The target is bacterial riboflavin synthase.

Target sequence: MFTGIVEEVGTLVVREDQDDAARLEIRARRVLEGVALGDSIAVDGVCLTVTEIGDGVWSTDVMAETLRRSSLGKAEAGNPVNLERAVTAHTRLGGHLVQGHVDGVGTVLSRMPSTHWEVVRIGLPPELTRYVVEKGSIAVDGVSLTVSAVSAVDVPGPWFEVSLIPTTLRETTLGGRAPGEPVNLEVDVIAKYVERLLGGSSVSEPASSRGDRARIGTKPTSASEEDS

Starting minibinder sequence: RHYSSSLLKFVKVHGISVSLSALVDDDGNQYFLLLFFDDDNDVLPAVLLEFEGNGTADVEADDDGYVYVYYTNDDDDVEVVIPLAPRRR

In silico complex, binder last:
């Protein structure tokens, strides 16, 4: 699990293509402190496993499906990448919950710089629009961001906007993303569950394929399920 | 239709990761969402809890195979016990 708080920008230094995979070698410093084989590191928001550790570098294998579903499929030697180590049970409370499972690839549509931030508009794959809401969280190239605006549901060419503060612009790859460039998107896992579990105050969906919902209180206003 | 969310706590035990988040809907109703993840970070069945009042919650997980949710408001302290359950898919 990750938080979407990027720890450093590394560099892809080797890409070795294989039939159904690619081996990547990535230069890093901070994320290698105390690293062990089998550890997870997010690369532009893609959860990858450490298979080798060298002097200032680490290696991973990226499967063909991940290459097809993420911007890593087109990543080349020299490209900068966002890096974050997997969380431990007692660390990092910033950002939001990030699995490192990229849901799709967006495209930077525009950037509007101002004195104190930049507004970036990003094209959404249509299948993700239902999970992206104003004031909600989204991971963009592994960076936890708050959605400041989103297109209406079912419009052609859906999009969302984020406001990037100077720290994000300096300390992640997002400061260098130009219009037309791809970015990895992971929608908030909570947003995937909100519609199924929280039908508002109206009738909820059938429970046969969903997680549990329980109302628990000291006053008898509702009692469909008790403590267990 | 919008929900605000806050990640309150994250715990890991027996290869299961558990997150506790607070959710507030547009009407101001408060919910607590437990998400469970396997060792591949794939989502397991979630639990949504709704308590009376506008209190706070915490979560602990012990080696005994249970998750303990502690909810506190002005009137009461409530404990909810949820099995991590050998419910593997």
């Amino acid at each position: 699990m990750f938080t979407g708080i990027v720890e450093e920008v590394g560099t892809l230094v080797v890409r070795e293509d294989q039939d159904d995979a690619a081996r990547l070698e990535i230069r890093a410093r901070r994320v290698l402190e105390g690293v062990a084989l089998g550890d997870s590191i997010a690369v532009d928001g893609v959860c990858l496993t450490v298979t080798e550790i060298g002097d200032g570098v680490w290696s991973t294998d990226v499967m063909a499906e991940t290459l097809r579903r993420s911007s890593l499929g087109k990543a080349e030697a020299g490209n900068p990448v966002n890096l974050e180590r997997a969380v431990t049970a007692h660390t990092r409370l910033g950002g939001h919950l990030v699995q490192g499972h990229v849901d799709g690839v967006g495209t930077v549509l525009s950037r509007m710089p101002s004195t104190h931030w930049e507004v970036v508009r990003i094209g959404l794959p249509p299948e993700l629009t239902r999970y992206v809401v104003e004031k909600g969280s989204i991971a963009v190239d592994g960076v936890s961001l708050t959605v400041s605006a989103v297109s209406a549901v079912d419009v052609p060419g859906p999009w969302f906007e984020v406001s990037l503060i100077p720290t994000t612009l300096r300390e992640t790859t997002l400061g260098g993303r130009a219009p037309g460039e791809p970015v990895n998107l992971e929608v908030d896992v909570i947003a995937k569950y909100v519609e199924r579990l929280l039908g508002g105050s109206s009738v909820s969906e059938p429970a046969s394929s969903r997680g549990d919902r329980a109302r628990i209180g000291t006053k008898p206003t509702s009692a469909s399920e008790e403590d267990s | 239709r919008h929900y605000s969310s806050s990640l309150l706590k994250f715990v890991k035990v027996h290869g299961i990761s558990v997150s506790l988040s607070a959710l507030v809907d547009d009407d101001g109703n408060q919910y607590f969402l437990l998400l469970f993840f396997d060792d591949d970070n794939d989502v397991l069945p979630a639990v949504l809890l709704e308590f009376e009042g506008n209190g706070t919650a915490d979560v602990e997980a012990d080696d005994d195979g249970y998750v303990y949710v502690y909810y506190t408001n002005d009137d009461d302290d409530v404990e909810v016990v949820i099995p991590l359950a050998p419910r593997r898919r």

All structures and binding changes here are computed rather than measured, with each outcome reflecting how a structure prediction model scores that variant's interface.

What does L7V do in the binder's first strand, where Leu7 has no consistent contact with the target? The modelled interface improves, and this variant becomes the baseline, the design on which further edits are made. Val7 rests against target Leu97, while binder Phe10 loses its contact with that residue. Valine's branched side chain suits a strand and may fit this nonpolar patch more neatly.

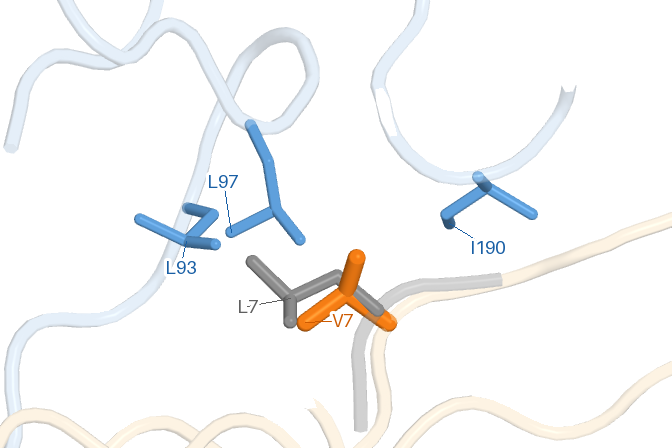
L7V near target Leu93, Leu97 and Ile190, with the old side chain in gray, the new one in orange and target residues in blue. Only one of the repeated predictions is pictured each time, with dashes for its possible hydrogen bonds; the text goes by what most predictions agree on, which may be fewer bonds.

Binder Phe37, in the third strand, lies against target Met1, Gln99 and Val189, so what happens with F37A? The edit is computed to be strongly unfavorable, and Phe37 stays. The binder can no longer be placed with confidence, probably because a methyl group leaves most of the ring's space empty.

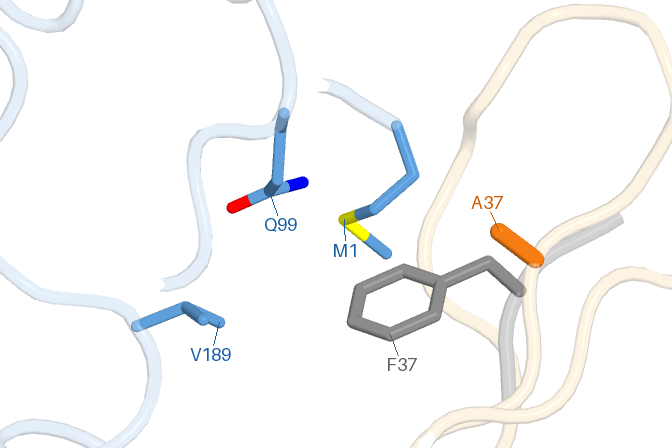
F37A with target Met1, Gln99 and Val189.

How does P45E fare in the fourth strand, where binder Pro45 only grazes target Ser208, Arg210 and Gly211? It is far superior by the score and joins the baseline. Glu45 finds no lasting partner, but the binder shifts. Its Asn41 gains packing against target Gln99, while its Ser5 and Glu50 lose packing against target Ile190 and Arg215, respectively, and its Glu52 loses a backbone hydrogen bond to target Ile216. These contacts do not readily explain the gain. Removing proline, which lacks a backbone NH, may allow a more regular strand.

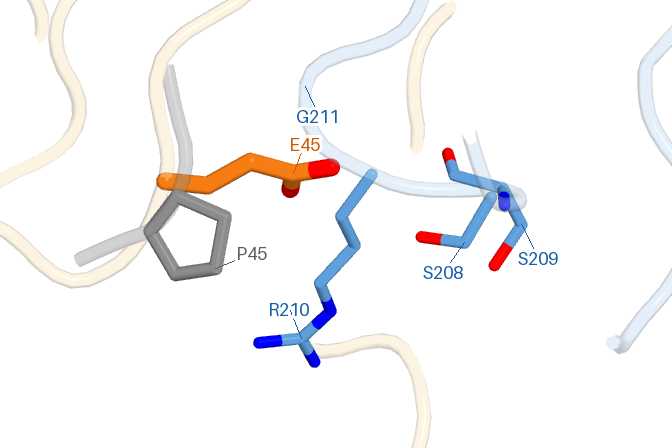
P45E beside target Ser208, Ser209, Arg210 and Gly211.

What follows from L33K, which puts a charge where binder Leu33, in the third strand, meets target Ile190? The modelled interface deteriorates sharply, so the baseline keeps leucine. No reliable binding arrangement emerges, likely because burying lysine's charge against a nonpolar helix surface is costly.

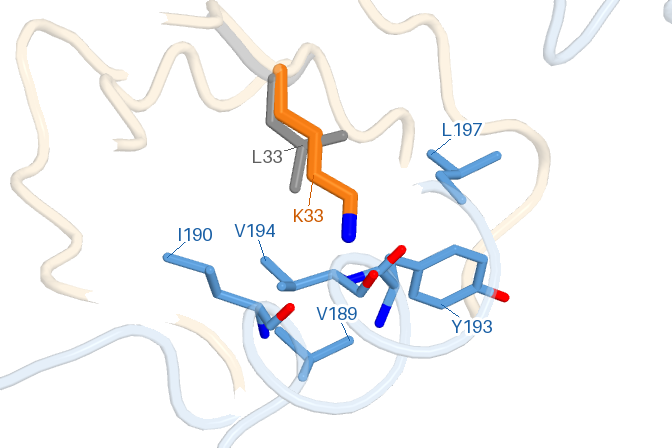
L33K laid onto the earlier design's pose, with target Val189, Ile190, Tyr193, Val194 and Leu197.

With binder Phe37 now touching target Met1 and Gln99, how does F37M compare? This variant is far inferior by the score and is set aside. Met37 reaches only Met1, and as the binder moves, its Lys12 leaves target Ala89 and its Asp42 loses a hydrogen bond to target His101. Taken with the alanine result, this suggests that the site needs the bulk or flat shape of a ring as well as nonpolar character.

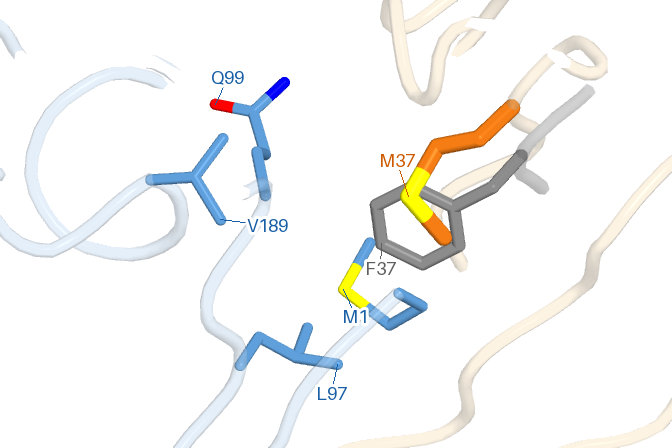
F37M with target Met1, Leu97, Gln99 and Val189.

What is the effect of Y31K, at a third-strand tyrosine that leans on target Leu198? The edit is computed to be favorable and is carried forward. Lys31 still meets Leu198 in a shifted pose, although binder Leu48 parts from target Leu197. Lysine's hydrocarbon stem may supply the packing while its charge stays in water, but the contacts alone do not account for the improvement.

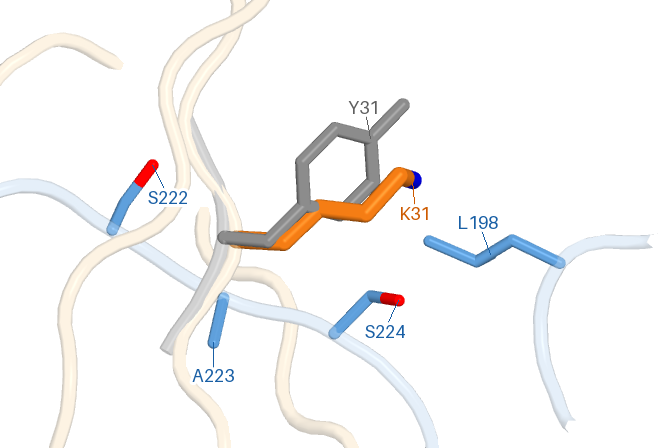
Y31K with the old binder laid onto the new pose, showing target Leu198, Ser222, Ala223 and Ser224.

Binder Leu23, in the second strand, contacts target Val194, so what does L23H bring? The modelled interface deteriorates greatly, and Leu23 is retained. His23 still touches Val194, but the binder adopts a different pose. A polar, flat ring is probably a poor match for this aliphatic part of the helix.

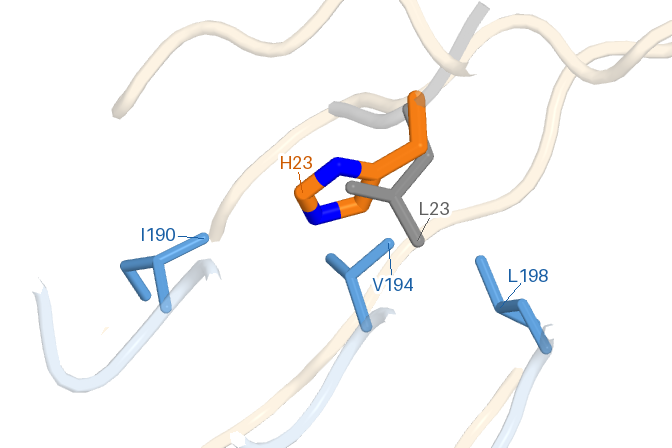
L23H with the old binder laid onto the new pose, showing target Ile190, Val194 and Leu198.

How does the design respond to S6E, at a first-strand serine with no regular target partner? The score is essentially unchanged, and the baseline stands. In a shifted pose, Glu6 brushes target Pro206 and Arg210, perhaps too lightly for the opposite charge on the arginine to matter.

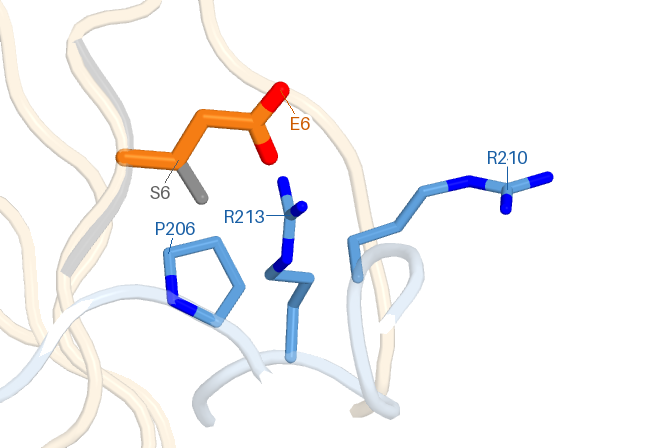
S6E with the old binder laid onto the new pose, showing target Pro206, Arg210 and Arg213.

What comes of F10L, given that binder Phe10 in the first strand sits against target Met1 and Val87? The edit is computed to be about neutral and is not kept. Leu10 only skims target Met1, Val87, His90, Thr91 and Leu93, and a shift removes the packing of binder Asp42 against target His101. The ring seems less important here than at position 37.

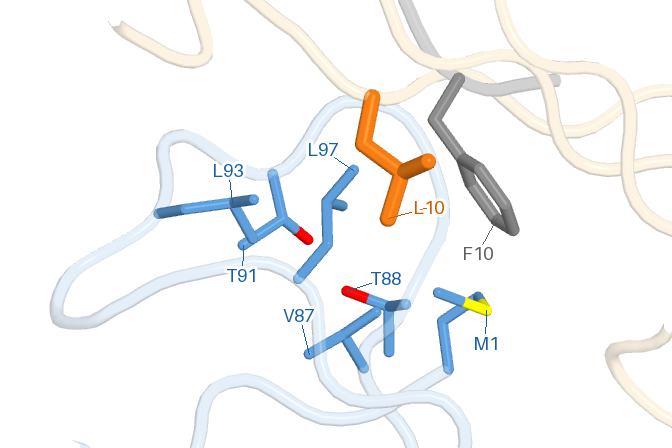
F10L among target Met1, Val87, Thr88, Thr91, Leu93 and Leu97.

What does A22M change in the second strand, where binder Ala22 makes no stable target contact? The variant is level with the baseline by the score, so alanine stays. Met22 also goes without a partner, suggesting that the added bulk lies outside the interface. The pose shifts, with binder Leu33 and Asp42 losing their packing against target Ile190 and His101, respectively.

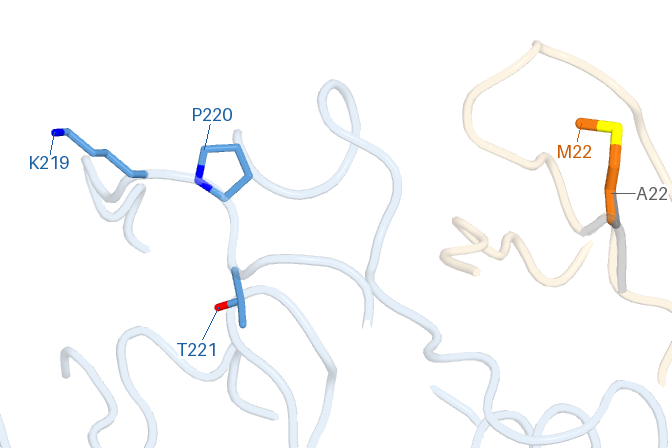
A22M near target Lys219, Pro220 and Thr221.

Binder Gln30, in the third strand, has no persistent target contact, so how does Q30E perform? The modelled interface neither improves nor deteriorates appreciably, and the edit is left out. The binder shifts, and Glu30 lies against target Arg213 and forms a salt bridge with it. Such a pair may gain little overall because both charges already interact well with water.

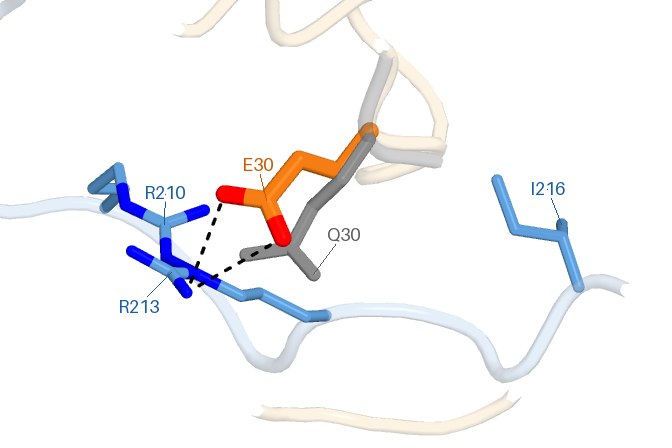
Q30E with the old binder laid onto the new pose, showing target Arg210, Arg213 and Ile216.

What about A22R, which places a long, charged side chain at the binder's unengaged Ala22? It is computed to make little difference and is not adopted. Arg22 forms no lasting contact, and the shifted pose separates binder Leu33 from target Ile190. Similar results for methionine and arginine suggest a tolerant position.

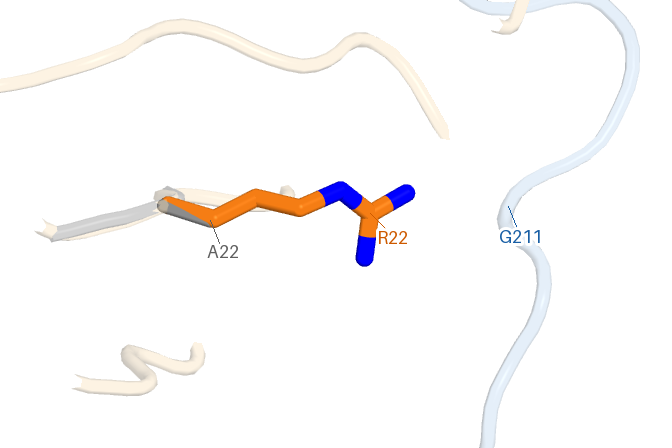
A22R with the old binder laid onto the new pose, showing target Gly211.

How does T56L play out in the fifth strand, where binder Thr56 has no settled contact with the target? By the score it is roughly a tie, leaving the baseline as it is. Leu56 is likewise unengaged, so its extra nonpolar surface probably goes unused. The pose moves, and binder Asp42 stops packing against target His101.

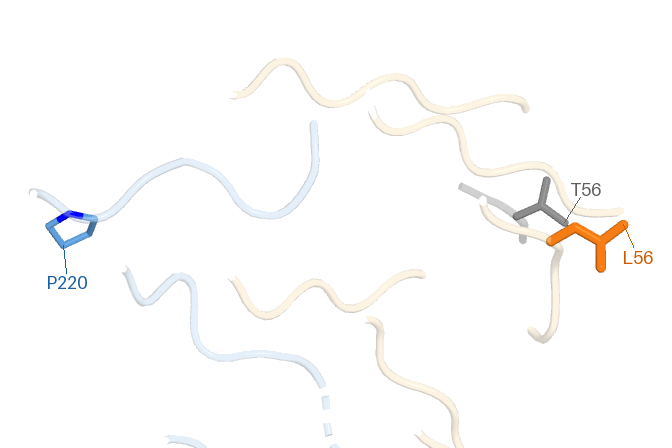
T56L near target Pro220.

Binder Leu35, in the third strand, nestles against target Val189 and Tyr193, so what results from L35M? The modelled interface holds about steady, and leucine remains. Met35 keeps both partners, while a shift brings binder Val11 against target His90. A flexible nonpolar side chain of similar size apparently does the same job.

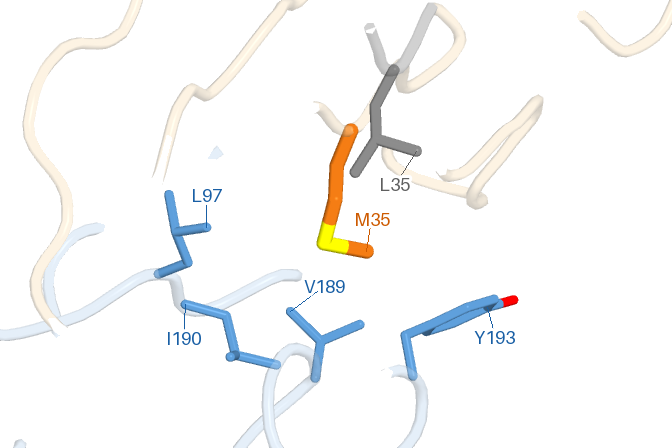
L35M with target Leu97, Val189, Ile190 and Tyr193.

What happens when E50D shortens binder Glu50, a loop residue with no dependable target contact in the current baseline? The edit is computed to be roughly neutral and is not carried forward. The pose shifts, but Asp50 is also unpartnered, so side-chain length probably has little to act on here.

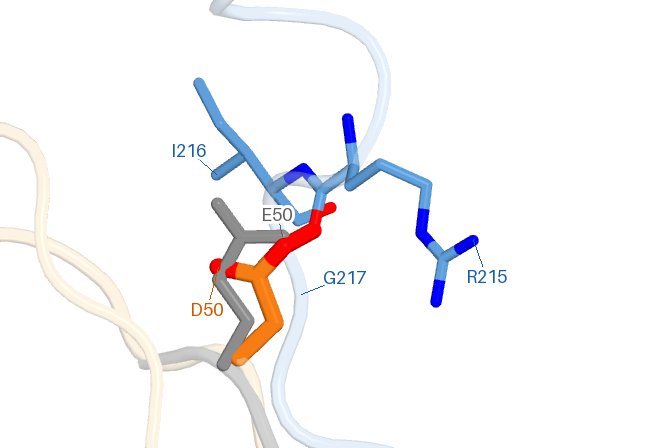
E50D with the old binder laid onto the new pose, showing target Arg215, Ile216 and Gly217.

Where does L49N lead, given that binder Leu49 in the fourth strand touches target Ala223? The variant is inferior by the score, and Leu49 stays. Asn49 holds no regular contact, and in the shifted pose binder Leu48 regains target Leu197 while binder Leu33 loses target Ile190. The cost may come from lost nonpolar packing, or from asparagine's weaker preference for strands.

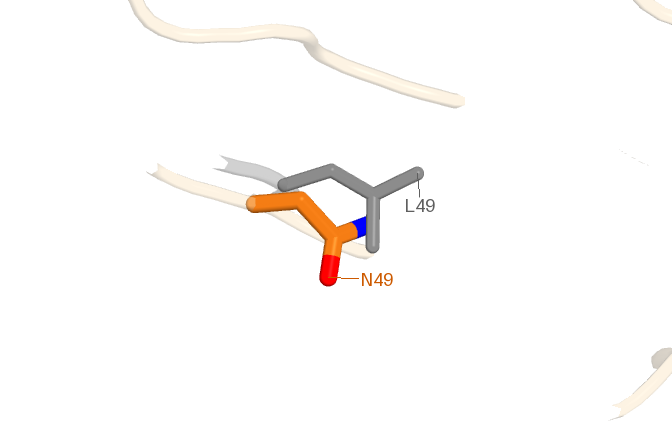
L49N with the old binder laid onto the new pose and no target residue close enough to be drawn.

The best design overall is L7V+P45E+Y31K, which is far superior to the start by the score and has a confidently predicted interface.

Final sequence: RHYSSSVLKFVKVHGISVSLSALVDDDGNQKFLLLFFDDDNDVLEAVLLEFEGNGTADVEADDDGYVYVYYTNDDDDVEVVIPLAPRRR

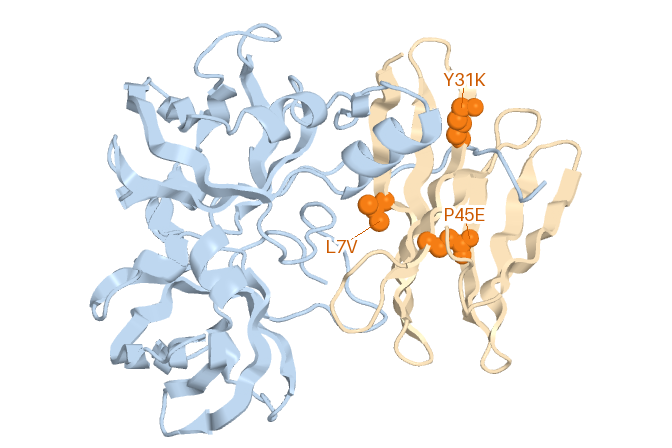
The whole final complex, with the target in pale blue, the binder in pale orange and the side chains of L7V+P45E+Y31K as orange spheres.

For this target, the predictions favor a binder whose strands lay nonpolar side chains against the helical surface of Val189, Ile190, Tyr193, Val194 and Leu198. Binder Leu23, Leu33 and Leu35 cover much of it, with methionine an acceptable alternative at 35, and are joined by Tyr3, Val43, Ala46 and Leu48. Lysine is preferred to tyrosine at binder position 31, beside target Leu198.

Against the target's loops, the predictions favor phenylalanine at binder position 37 for Met1 and Gln99, a compact valine at 7 for Leu93 and Leu97, and leucine at 49 for Ala223. The binder's polar Asp40, Asn41 and Asp42 add modelled hydrogen bonds to target Met1, Gln99 and His101, although no variant tests them directly. The choices predicted to be worth avoiding are proline at 45, where glutamate does far better, alanine or methionine at 37, and polar or charged replacements for the leucines at 23, 33 and 49. Adding charge or bulk at the unengaged positions 6, 22, 30 and 56 brings no computed benefit, even when a salt bridge appears.